The target was a DUF4783 domain-containing protein from Haliscomenobacter.

Target sequence: MKSLLIFLLAINIWDQQLALDSITKAISTGNVTALEPYLDKSVEIAILEQENVYGKTEAVQILKNFFGKNKPQTFSQMHTGQSKGKEAHYSIGNLTTASGTFRVYIYARVEGDKFFVQELRFDKE

Starting antibody Fv, numbered sequentially along each chain: VH: EVQLVESGGGLVQPGRSLRLSCTASGFTSIRDPEDWVRQAPGKGLEWVAEILKPTRRLHTEYAESVKGRFTISRDDSKSIVYLQMNSLRTEDTALYYCTRIAFLRLPTGPNVVTVVWGKGTTVTVSS VL: DIQMTQSPSSVSASVGDRVTITCRASQSVGIYLNWYQQKPGKAPKLLIYKASNLQSGVPSRFSGSGSGTDFTLTISSLQPEDFASYFCQQYFEFPLTFGGGTKVEME

In silico complex, binder last:
């Protein structure tokens, strides 16, 4: 029945948008606890000149330290896109913090209605 | 200031090829997404392709209408993005813009992030 | 692909008028929608990002609203420099897609 299929598709899109909103809000407030459920098992984090791959637990600590030193004020998302064929999400924004402004790059693997952040980059302007 | 200049447009017959270039000047980052957007005469805007390298991975995306025929690429050392257009069709006739994200440094205020567009280069595909 | 249906396709208006332009997406794009202004012979210029956020340097007479599938751009009091074409663009999902445009012209 077309109605059931449309209903199931609408629910899936709603869940993806909710997840994107949660990730964005977590970054804009520096709430790493809220971000943690969206981190993949391994996360590549690049902060300025330092870049490495971390497990989720260590990634949480790296991000807590970053947001502690750079308390967020606003996050303006200027570009995003989602590749259906590659099941990936790309997001780029401007994070204003007490210590300066960062260009933030987010790459997430998409699996159904779930996002798993695999790469985060914070470049200072 | 960030400025984008497109080049390489022209008049060609169907089935032929062109390579468009987008040269960026001013302060830019190699990680920023760069896109091609086209506008057929008297028509609206159509996104064509995007290239970006947020961390170590190079990502490209294409509109279905050009997939397999067009290739977006870049030379980071020269700050140039290319659009290789093969097997051109009359439907590809358009003004081709390149775009990218840029930081604007205002004299009296916080820096802002915006989308910069070039002036465009015209591609005409006809017999 | 996500289709963006923009209406009206054109509007004749006078300076001082309130102008309302709508975009409807074929599926939800959340708040990931931009509005652009394009004057004849010029490239588009960003007005509104993330559905409702006014870009720096854009006059406060411009505003955006909506989420999901229905979005509105409003010009509260049209000025002479506002006669132009306006486009919405979703950036939730590739391919990124634009609305068909709305031409605001002098009556």
């Amino acid at each position: 029945m077309k109605s059931l299929l449309i209903f199931l598709l609408a629910i899936n899109i709603w869940d993806q948008q909710l997840a994107l909103d949660s990730i964005t809000k977590a970054i804009s407030t520096g709430n790493v606890t809220a971000l943690e459920p969206y981190l993949d098992k391994s996360v590549e984090i690049a902060i300025l000149e330092q870049e490495n791959v971390y497990g989720k637990t260590e990634a949480v600590q790296i991000l807590k330290n970053f947001f502690g030193k750079n308390k967020p004020q606003t996050f303006s998302q200027m570009h995003t896109g989602q590749s259906k064929g590659k099941e990936a999400h790309y997001s780029i924004g401007n994070l204003t913090t007490a210590s300066g402004t960062f260009r933030v790059y987010i790459y997430a693997r998409v699996e159904g209605d779930k996002f798993f952040v695999q790469e985060l980059r914070f470049d200072k302007e | 200031e960030v400025q984008l200049v497109e080049s390489g447009g022209g008049l060609v017959q169907p089935g032929r090829s062109l390579r468009l270039s987008c040269t960026a000047s001013g302060f830019t980052s190699i990680r920023d997404p760069e896109d091609w957007v086209r506008q057929a005469p008297g028509k609206g805007l159509e996104w064509v392709a995007e290239i970006l390298k947020p961390t170590r991975r190079l990502h490209t995306e294409y509109a279905e209408s050009v997939k397999g025929r067009f290739t977006i690429s870049r030379d980071d050392s020269k700050s140039i993005v290319y659009l290789q257009m093969n097997s051109l069709r009359t439907e590809d006739t358009a003004l081709y813009y390149c775009t990218r994200i840029a930081f604007l440094r205002l004299p009296t205020g916080p820096n802002v992030v915006t989308v910069v567009w070039g002036k465009g280069t015209t591609v005409t595909v006809s017999s | 692909d996500i289709q963006m249906t923009q209406s009206p396709s054109s509007v004749s208006a006078s300076v001082g008028d309130r102008v309302t332009i709508t975009c409807r997406a074929s599926q939800s794009v959340g708040i990931y929608l931009n509005w652009y202004q394009q004057k004849p012979g010029k490239a588009p210029k960003l007005l509104i990002y993330k559905a409702s956020n006014l870009q720096s340097g854009v006059p406060s007479r411009f505003s955006g609203s909506g989420s999901g599938t229905d979005f509105t751009l409003t010009i509260s009091s049209l000025q002479p420099e506002d006669f132009a074409s306006y486009f919405c663009q979703q950036y939730f999902e590739f391919p990124l897609t634009f609305g068909g445009g709305t031409k605001v012209e002098m009556e």

All structures and effects described here came from computational prediction, not from measurement.

The first candidate carried heavy-chain R31Y, in CDR-H1, and was predicted to be helpful. The arginine had rested against target Tyr105 and Arg121, forming a salt bridge with target Asp123 but holding its positive charge close to that of Arg121. Tyrosine kept both packing contacts and gave up the salt bridge. Relief from the repulsion probably outweighed the lost ion pair. This candidate became the baseline.

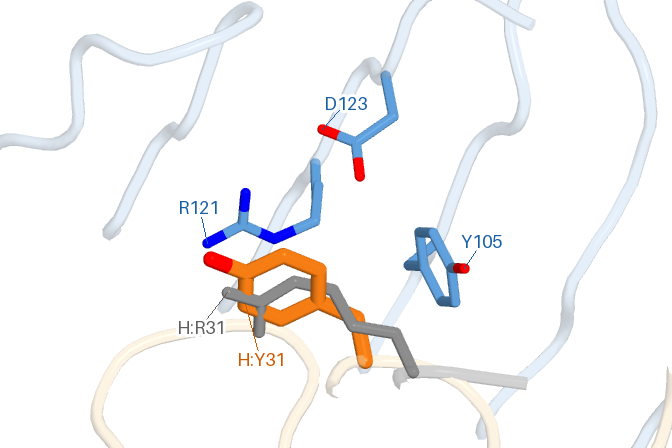
Heavy-chain R31Y, with the old side chain in gray, the new one in orange, and target Tyr105, Arg121 and Asp123 in blue. Each close-up shows one of several predicted models, with close polar atoms joined by dashes; a bond that most other predictions lack is treated as absent in the text.

Heavy-chain R56N and I101T, combined with light-chain G30N, were expected to hurt badly. In CDR-H2, Arg56 had lain against target Glu44 and Glu51, with a salt bridge to the first and hydrogen bonds to the second. Asparagine offered only a hydrogen bond to Glu44. In CDR-H3, the smaller Thr101 scarcely reached target His79, where isoleucine had packed, while light-chain Asn30 merely grazed target Gln17. None of these mutations was kept.

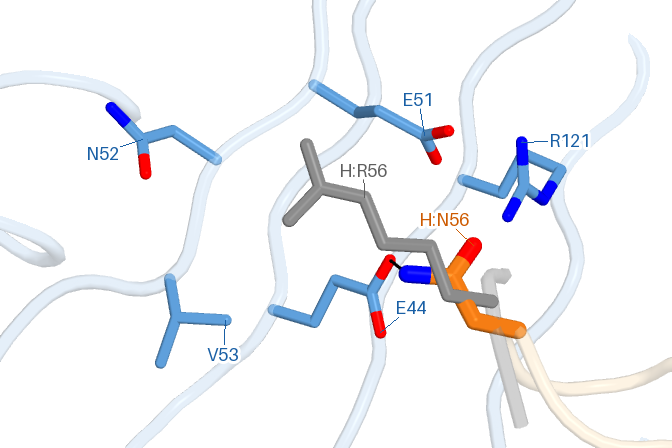
Heavy-chain R56N beside target Glu44, Glu51 and Arg121.

The next candidate joined heavy-chain T55Y to light-chain Y32F and E93P, and was predicted to be very harmful. In the baseline, heavy-chain Thr55 hydrogen-bonded to target Glu44 and Glu119, light-chain Tyr32 hydrogen-bonded to target Gln77, and light-chain Glu93 made only marginal contact. The variant could not be placed reliably on the target, so its contacts were unknown. Crowding at heavy-chain position 55 and loss of the light-chain tyrosine's hydroxyl were possible causes. The baseline stood.

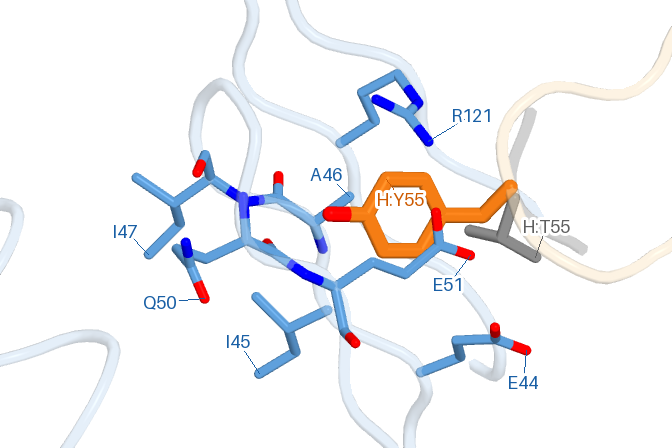
Heavy-chain T55Y, laid onto the earlier design's pose, with target Glu44, Ala46, Glu51 and Arg121.

A set of heavy-chain mutations, T55R, H59I and V112T, was expected to hurt severely. Arg55 traded the threonine's hydrogen bonds for a salt bridge with target Glu51, but brought its charge near target Arg121. Ile59 still packed against target Tyr107 but lacked the histidine's hydrogen bonds to that residue and to target Glu119. Position 112 made no lasting contact in either form. Lost hydrogen bonds and renewed repulsion were plausible causes, though they could not be separated, and the set was dropped.

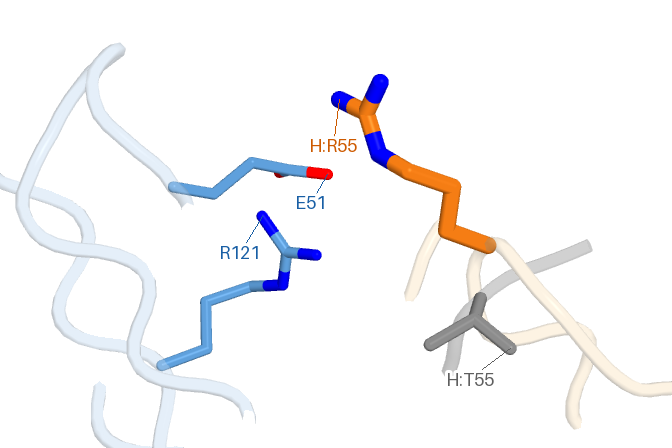
Heavy-chain T55R with target Glu51 and Arg121, the old binder laid onto the new pose.

Heavy-chain R56N was then tried alone and was predicted to be strongly harmful. Again, a hydrogen bond to target Glu44 replaced the arginine's broad engagement of target Glu44 and Glu51, and heavy-chain His59 also lost its hold on target Tyr107. This mutation could therefore have accounted for the second candidate's result. The acidic patch appeared to favor a long, positive side chain, and arginine stayed.

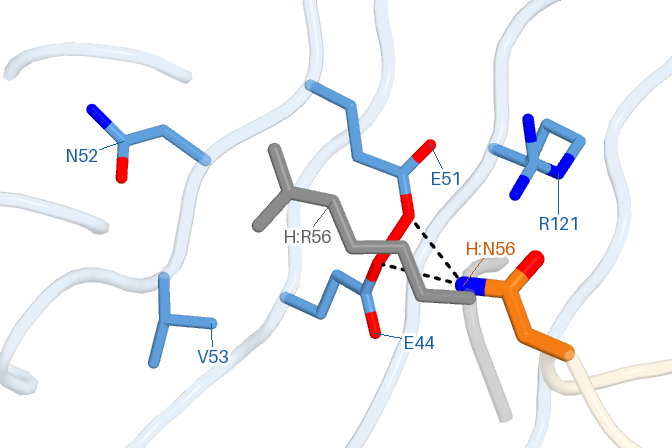
Heavy-chain R56N with target Glu44, Glu51, Asn52 and Val53.

Light-chain Y91K, in CDR-L3, was expected to hurt. Tyrosine had packed against target His79, and lysine kept that contact while adding a hydrogen bond. Farther away, heavy-chain Arg56 lost its packing against target Glu44. The local contacts did not explain the result, although a flat ring may have suited the histidine better than a flexible, charged chain did. Tyrosine was retained.

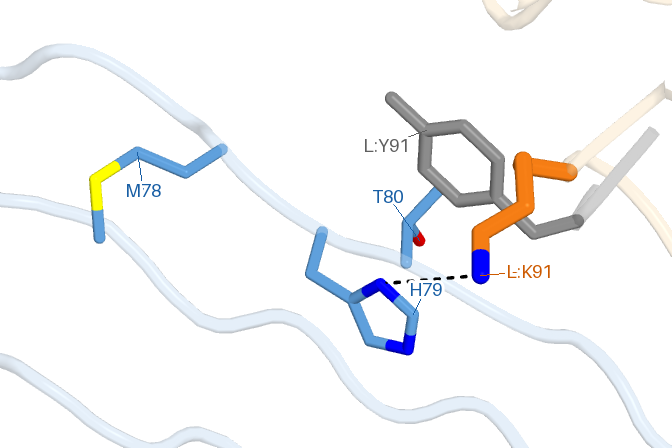
Light-chain Y91K next to target Met78, His79 and Thr80.

Together, heavy-chain L52F, I101Q and F103K were predicted to be harmless, with no clear gain. Phe52 extended the leucine's contacts with target Tyr90 and Tyr107 to target Ile92 and Tyr105. Gln101 stayed against target His79 and added a hydrogen bond. Lys103 abandoned the phenylalanine's packing against target Met78, Ile92 and Arg103 for a salt bridge with target Glu125. Gains and losses may have cancelled, and the baseline was unchanged.

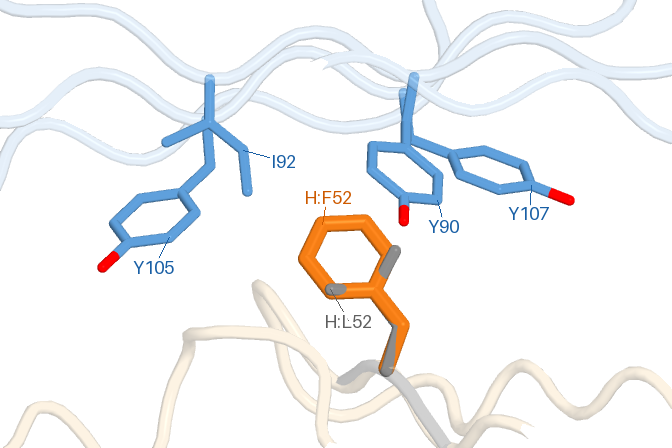
Heavy-chain L52F among target Tyr90, Ile92, Tyr105 and Tyr107.

A candidate bearing heavy-chain D32T with light-chain F92H and E93N was expected to hurt greatly. Heavy-chain Asp32 had formed a salt bridge with target Arg103 and a hydrogen bond to target Tyr105, whereas threonine only brushed target Ile92. Heavy-chain Thr28 picked up a hydrogen bond to that arginine. Light-chain position 92 remained peripheral, and light-chain Asn93 gained a hydrogen bond to target Gln82. Loss of the aspartate seemed the likeliest cause, though it was not isolated. The candidate was set aside.

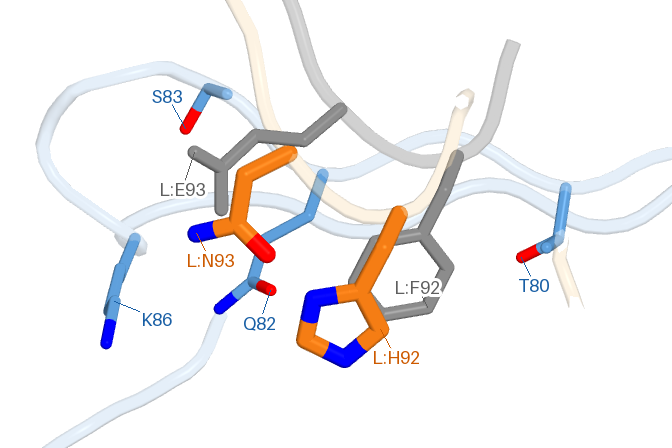
Light-chain E93N and F92H near target Thr80, Gln82, Ser83 and Lys86.

Heavy-chain H59W was predicted to make little difference. Histidine had hydrogen-bonded to target Tyr107 and Glu119, while tryptophan lay instead against target Ser83, Ala88, His89 and Tyr90. The larger ring's packing apparently made up for the lost polar contacts. The mutation was not carried forward.

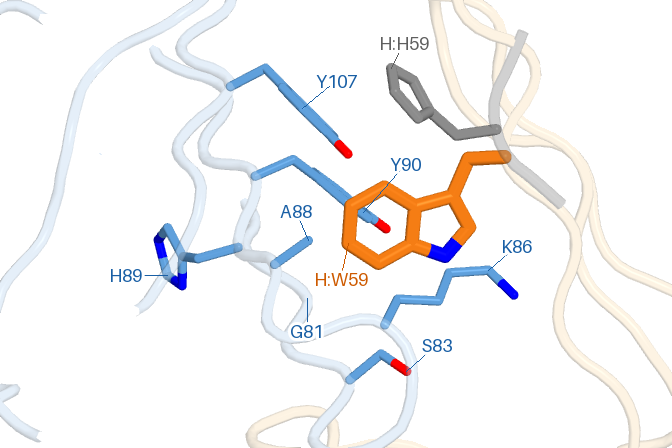
Heavy-chain H59W with target Ser83, Ala88, His89, Tyr90 and Tyr107.

In the same loop, heavy-chain R57N was expected to hurt substantially. Arginine had only skimmed target Gln118 and Glu119, and asparagine made no stable contact, a change too small to explain the outcome directly. However, heavy-chain Asp32, Arg56 and His59 all lost packing against the target. Arg57, which stayed in the baseline, may have supported the loop's shape or supplied positive charge near the target's glutamates.

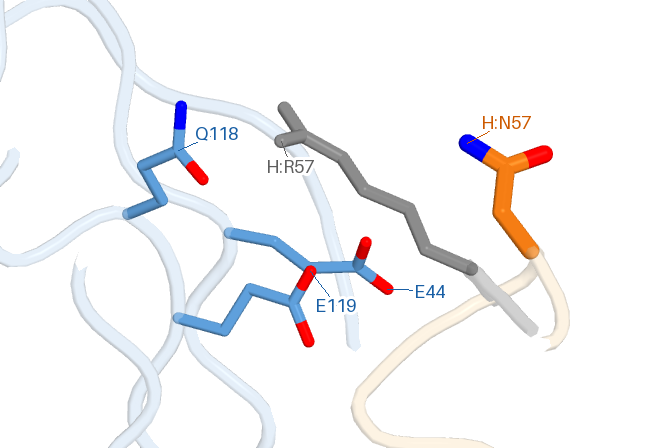
Heavy-chain R57N near target Glu44, Gln118 and Glu119.

Heavy-chain P54R and N111Y came with light-chain L33V in a candidate predicted to be helpful. Heavy-chain Pro54 had offered only a backbone hydrogen bond to target Arg121. Arginine there lay along target Tyr107, hydrogen-bonded to target Gln118 and formed a salt bridge with target Glu119. In CDR-H3, Tyr111 settled against target Thr101 and Glu125, where asparagine had hardly reached the surface. Light-chain position 33 had no steady contact before or after, and heavy-chain His59 lost its contacts with target Tyr107. Either heavy-chain mutation could plausibly have driven the gain, but neither was tested alone. All three mutations entered the baseline alongside R31Y.

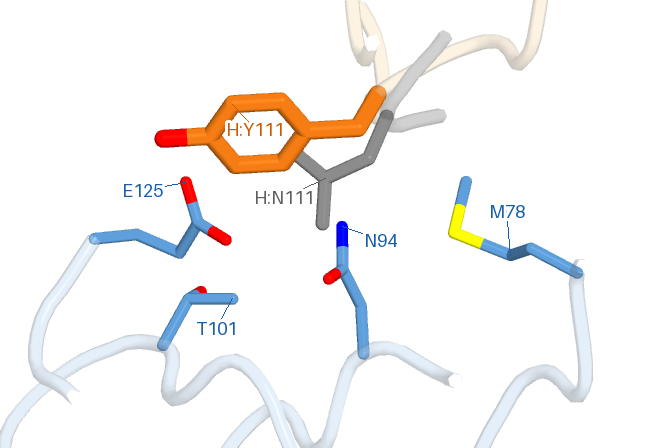
Heavy-chain N111Y with target Met78, Asn94, Thr101 and Glu125.

Against this baseline, heavy-chain Y31E with light-chain F92N and F94Y was predicted to be highly harmful. Heavy-chain Glu31 formed a salt bridge with target Arg121, but lost the tyrosine's packing against target Tyr105 and approached the like charge of target Asp123. This mirrored the starting arginine's difficulty, suggesting that either charge met an unfavorable neighbor here. Light-chain Asn92 gained a backbone hydrogen bond with target Gln82, and light-chain Tyr94 preserved the phenylalanine's contacts. Position 31 was thus the leading suspect, and none of the mutations was adopted.

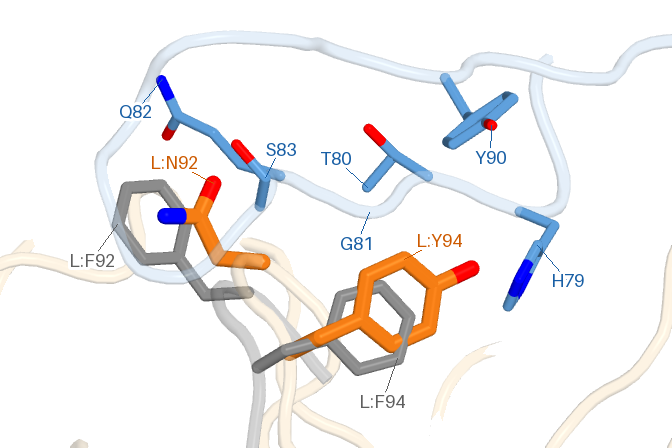
Light-chain F94Y and F92N beside target Gly81, Gln82, Ser83 and Tyr90.

The heavy-chain combination S29L, D32W and I101N was expected to hurt. Leu29 and Trp32 both leaned on target Arg103, but the hydrogen bonds from serine and aspartate to target Tyr105 disappeared, as did the aspartate's salt bridge. Asn101 largely lost the isoleucine's contact with target His79. Nonpolar bulk seemed a poor substitute for the polar contacts of CDR-H1, although the shorter reach at position 101 may also have mattered. The baseline was kept.

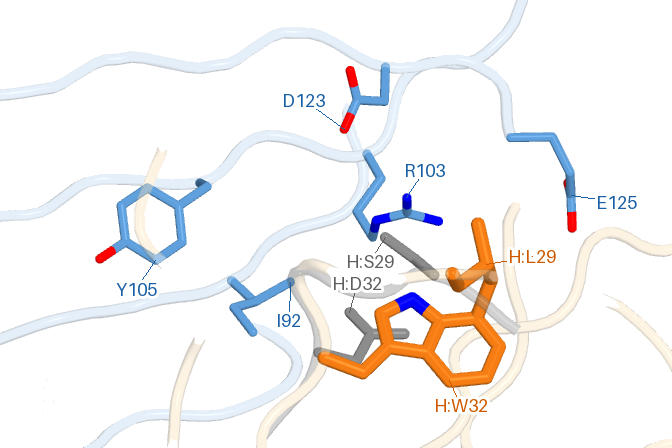
Heavy-chain D32W and S29L with target Ile92, Arg103 and Tyr105.

Light-chain K50L, F92L and F94V were together predicted to be harmful. Leu50 could not reproduce the lysine's hydrogen bond to the backbone of target Gln77, while Leu92 gained a backbone hydrogen bond with target Gln82. Val94 kept its own backbone bond to Gln82 and touched target Ser83, but lost the ring's packing against target Gly81, Gln82 and Tyr90. The missing ring or the missing lysine probably lay behind the result, and the candidate was discarded.

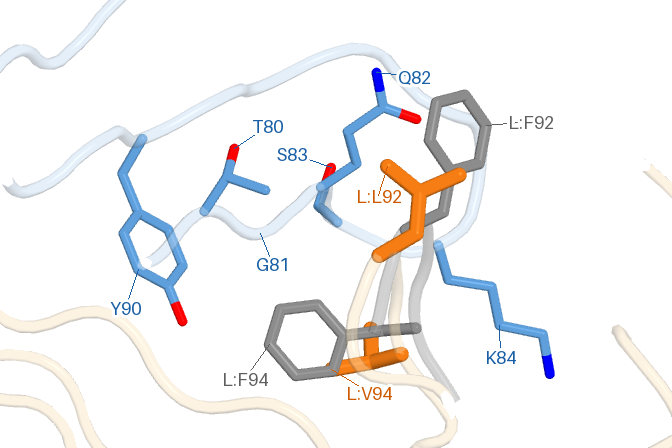
Light-chain F94V and F92L near target Gly81, Gln82, Ser83 and Tyr90.

On its own, light-chain F92D was expected neither to help nor to hurt. Phenylalanine had made only glancing contact with target Gly81 and Gln82. Aspartate added hydrogen bonds to Gln82 and a salt bridge with target Lys86. At this apparently exposed position, the new bonds may have done little more than replace interactions with water. The mutation was not taken up.

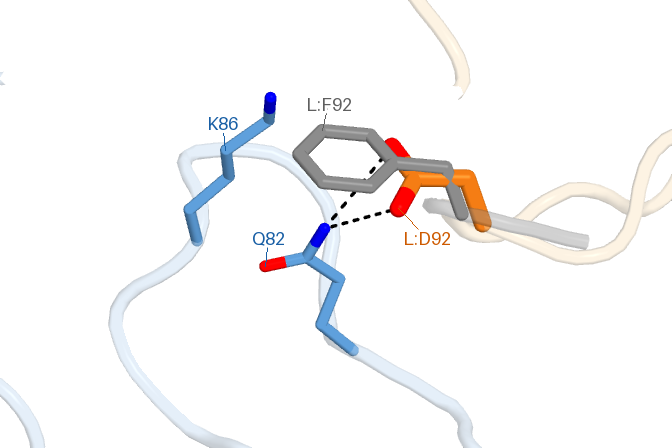
Light-chain F92D with target Gln82 and Lys86.

The best design overall carried heavy-chain R31Y, P54R and N111Y with light-chain L33V. It was predicted to be far better than the starting antibody, and its interface was modelled with confidence.

Final design: VH: EVQLVESGGGLVQPGRSLRLSCTASGFTSIYDPEDWVRQAPGKGLEWVAEILKRTRRLHTEYAESVKGRFTISRDDSKSIVYLQMNSLRTEDTALYYCTRIAFLRLPTGPYVVTVVWGKGTTVTVSS VL: DIQMTQSPSSVSASVGDRVTITCRASQSVGIYVNWYQQKPGKAPKLLIYKASNLQSGVPSRFSGSGSGTDFTLTISSLQPEDFASYFCQQYFEFPLTFGGGTKVEME

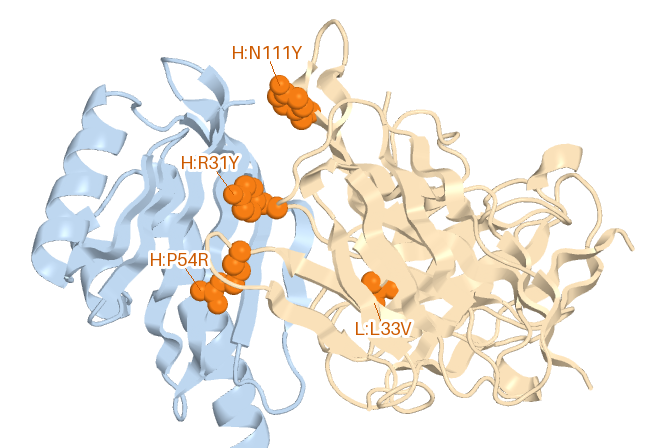
The whole final complex, with the target in pale blue, the binder in pale orange, and side chains that differ from the start as orange spheres.

The predictions favored a binder that matched the target's charges patch by patch. Heavy-chain position 31 did best with a neutral aromatic ring against target Tyr105 and Arg121, while heavy-chain Ser29 and Asp32 provided small polar partners for target Tyr105 and, in the aspartate's case, Arg103. The acidic surface around target Glu44, Glu51 and Glu119 favored arginines in CDR-H2. Single mutations supported heavy-chain Arg56 and Arg57, and a combined candidate supported heavy-chain Arg54, with a small hydrogen-bonding threonine retained at position 55.

Around these polar contacts, the favored design packed heavy-chain Ile101 and light-chain Tyr91 against target His79, light-chain Phe94 against target Gly81, Gln82 and Tyr90, and heavy-chain Tyr111 against target Thr101 and Glu125. Tryptophan at heavy-chain position 59 and aspartate at light-chain position 92 were tolerated without benefit. The predictions argued most directly against shortening and neutralizing heavy-chain Arg56 or Arg57, and against lysine in place of light-chain Tyr91. With less certainty, they also disfavored a charge at heavy-chain position 31, bulk at heavy-chain position 55, and loss of heavy-chain Asp32 or the ring of light-chain Phe94.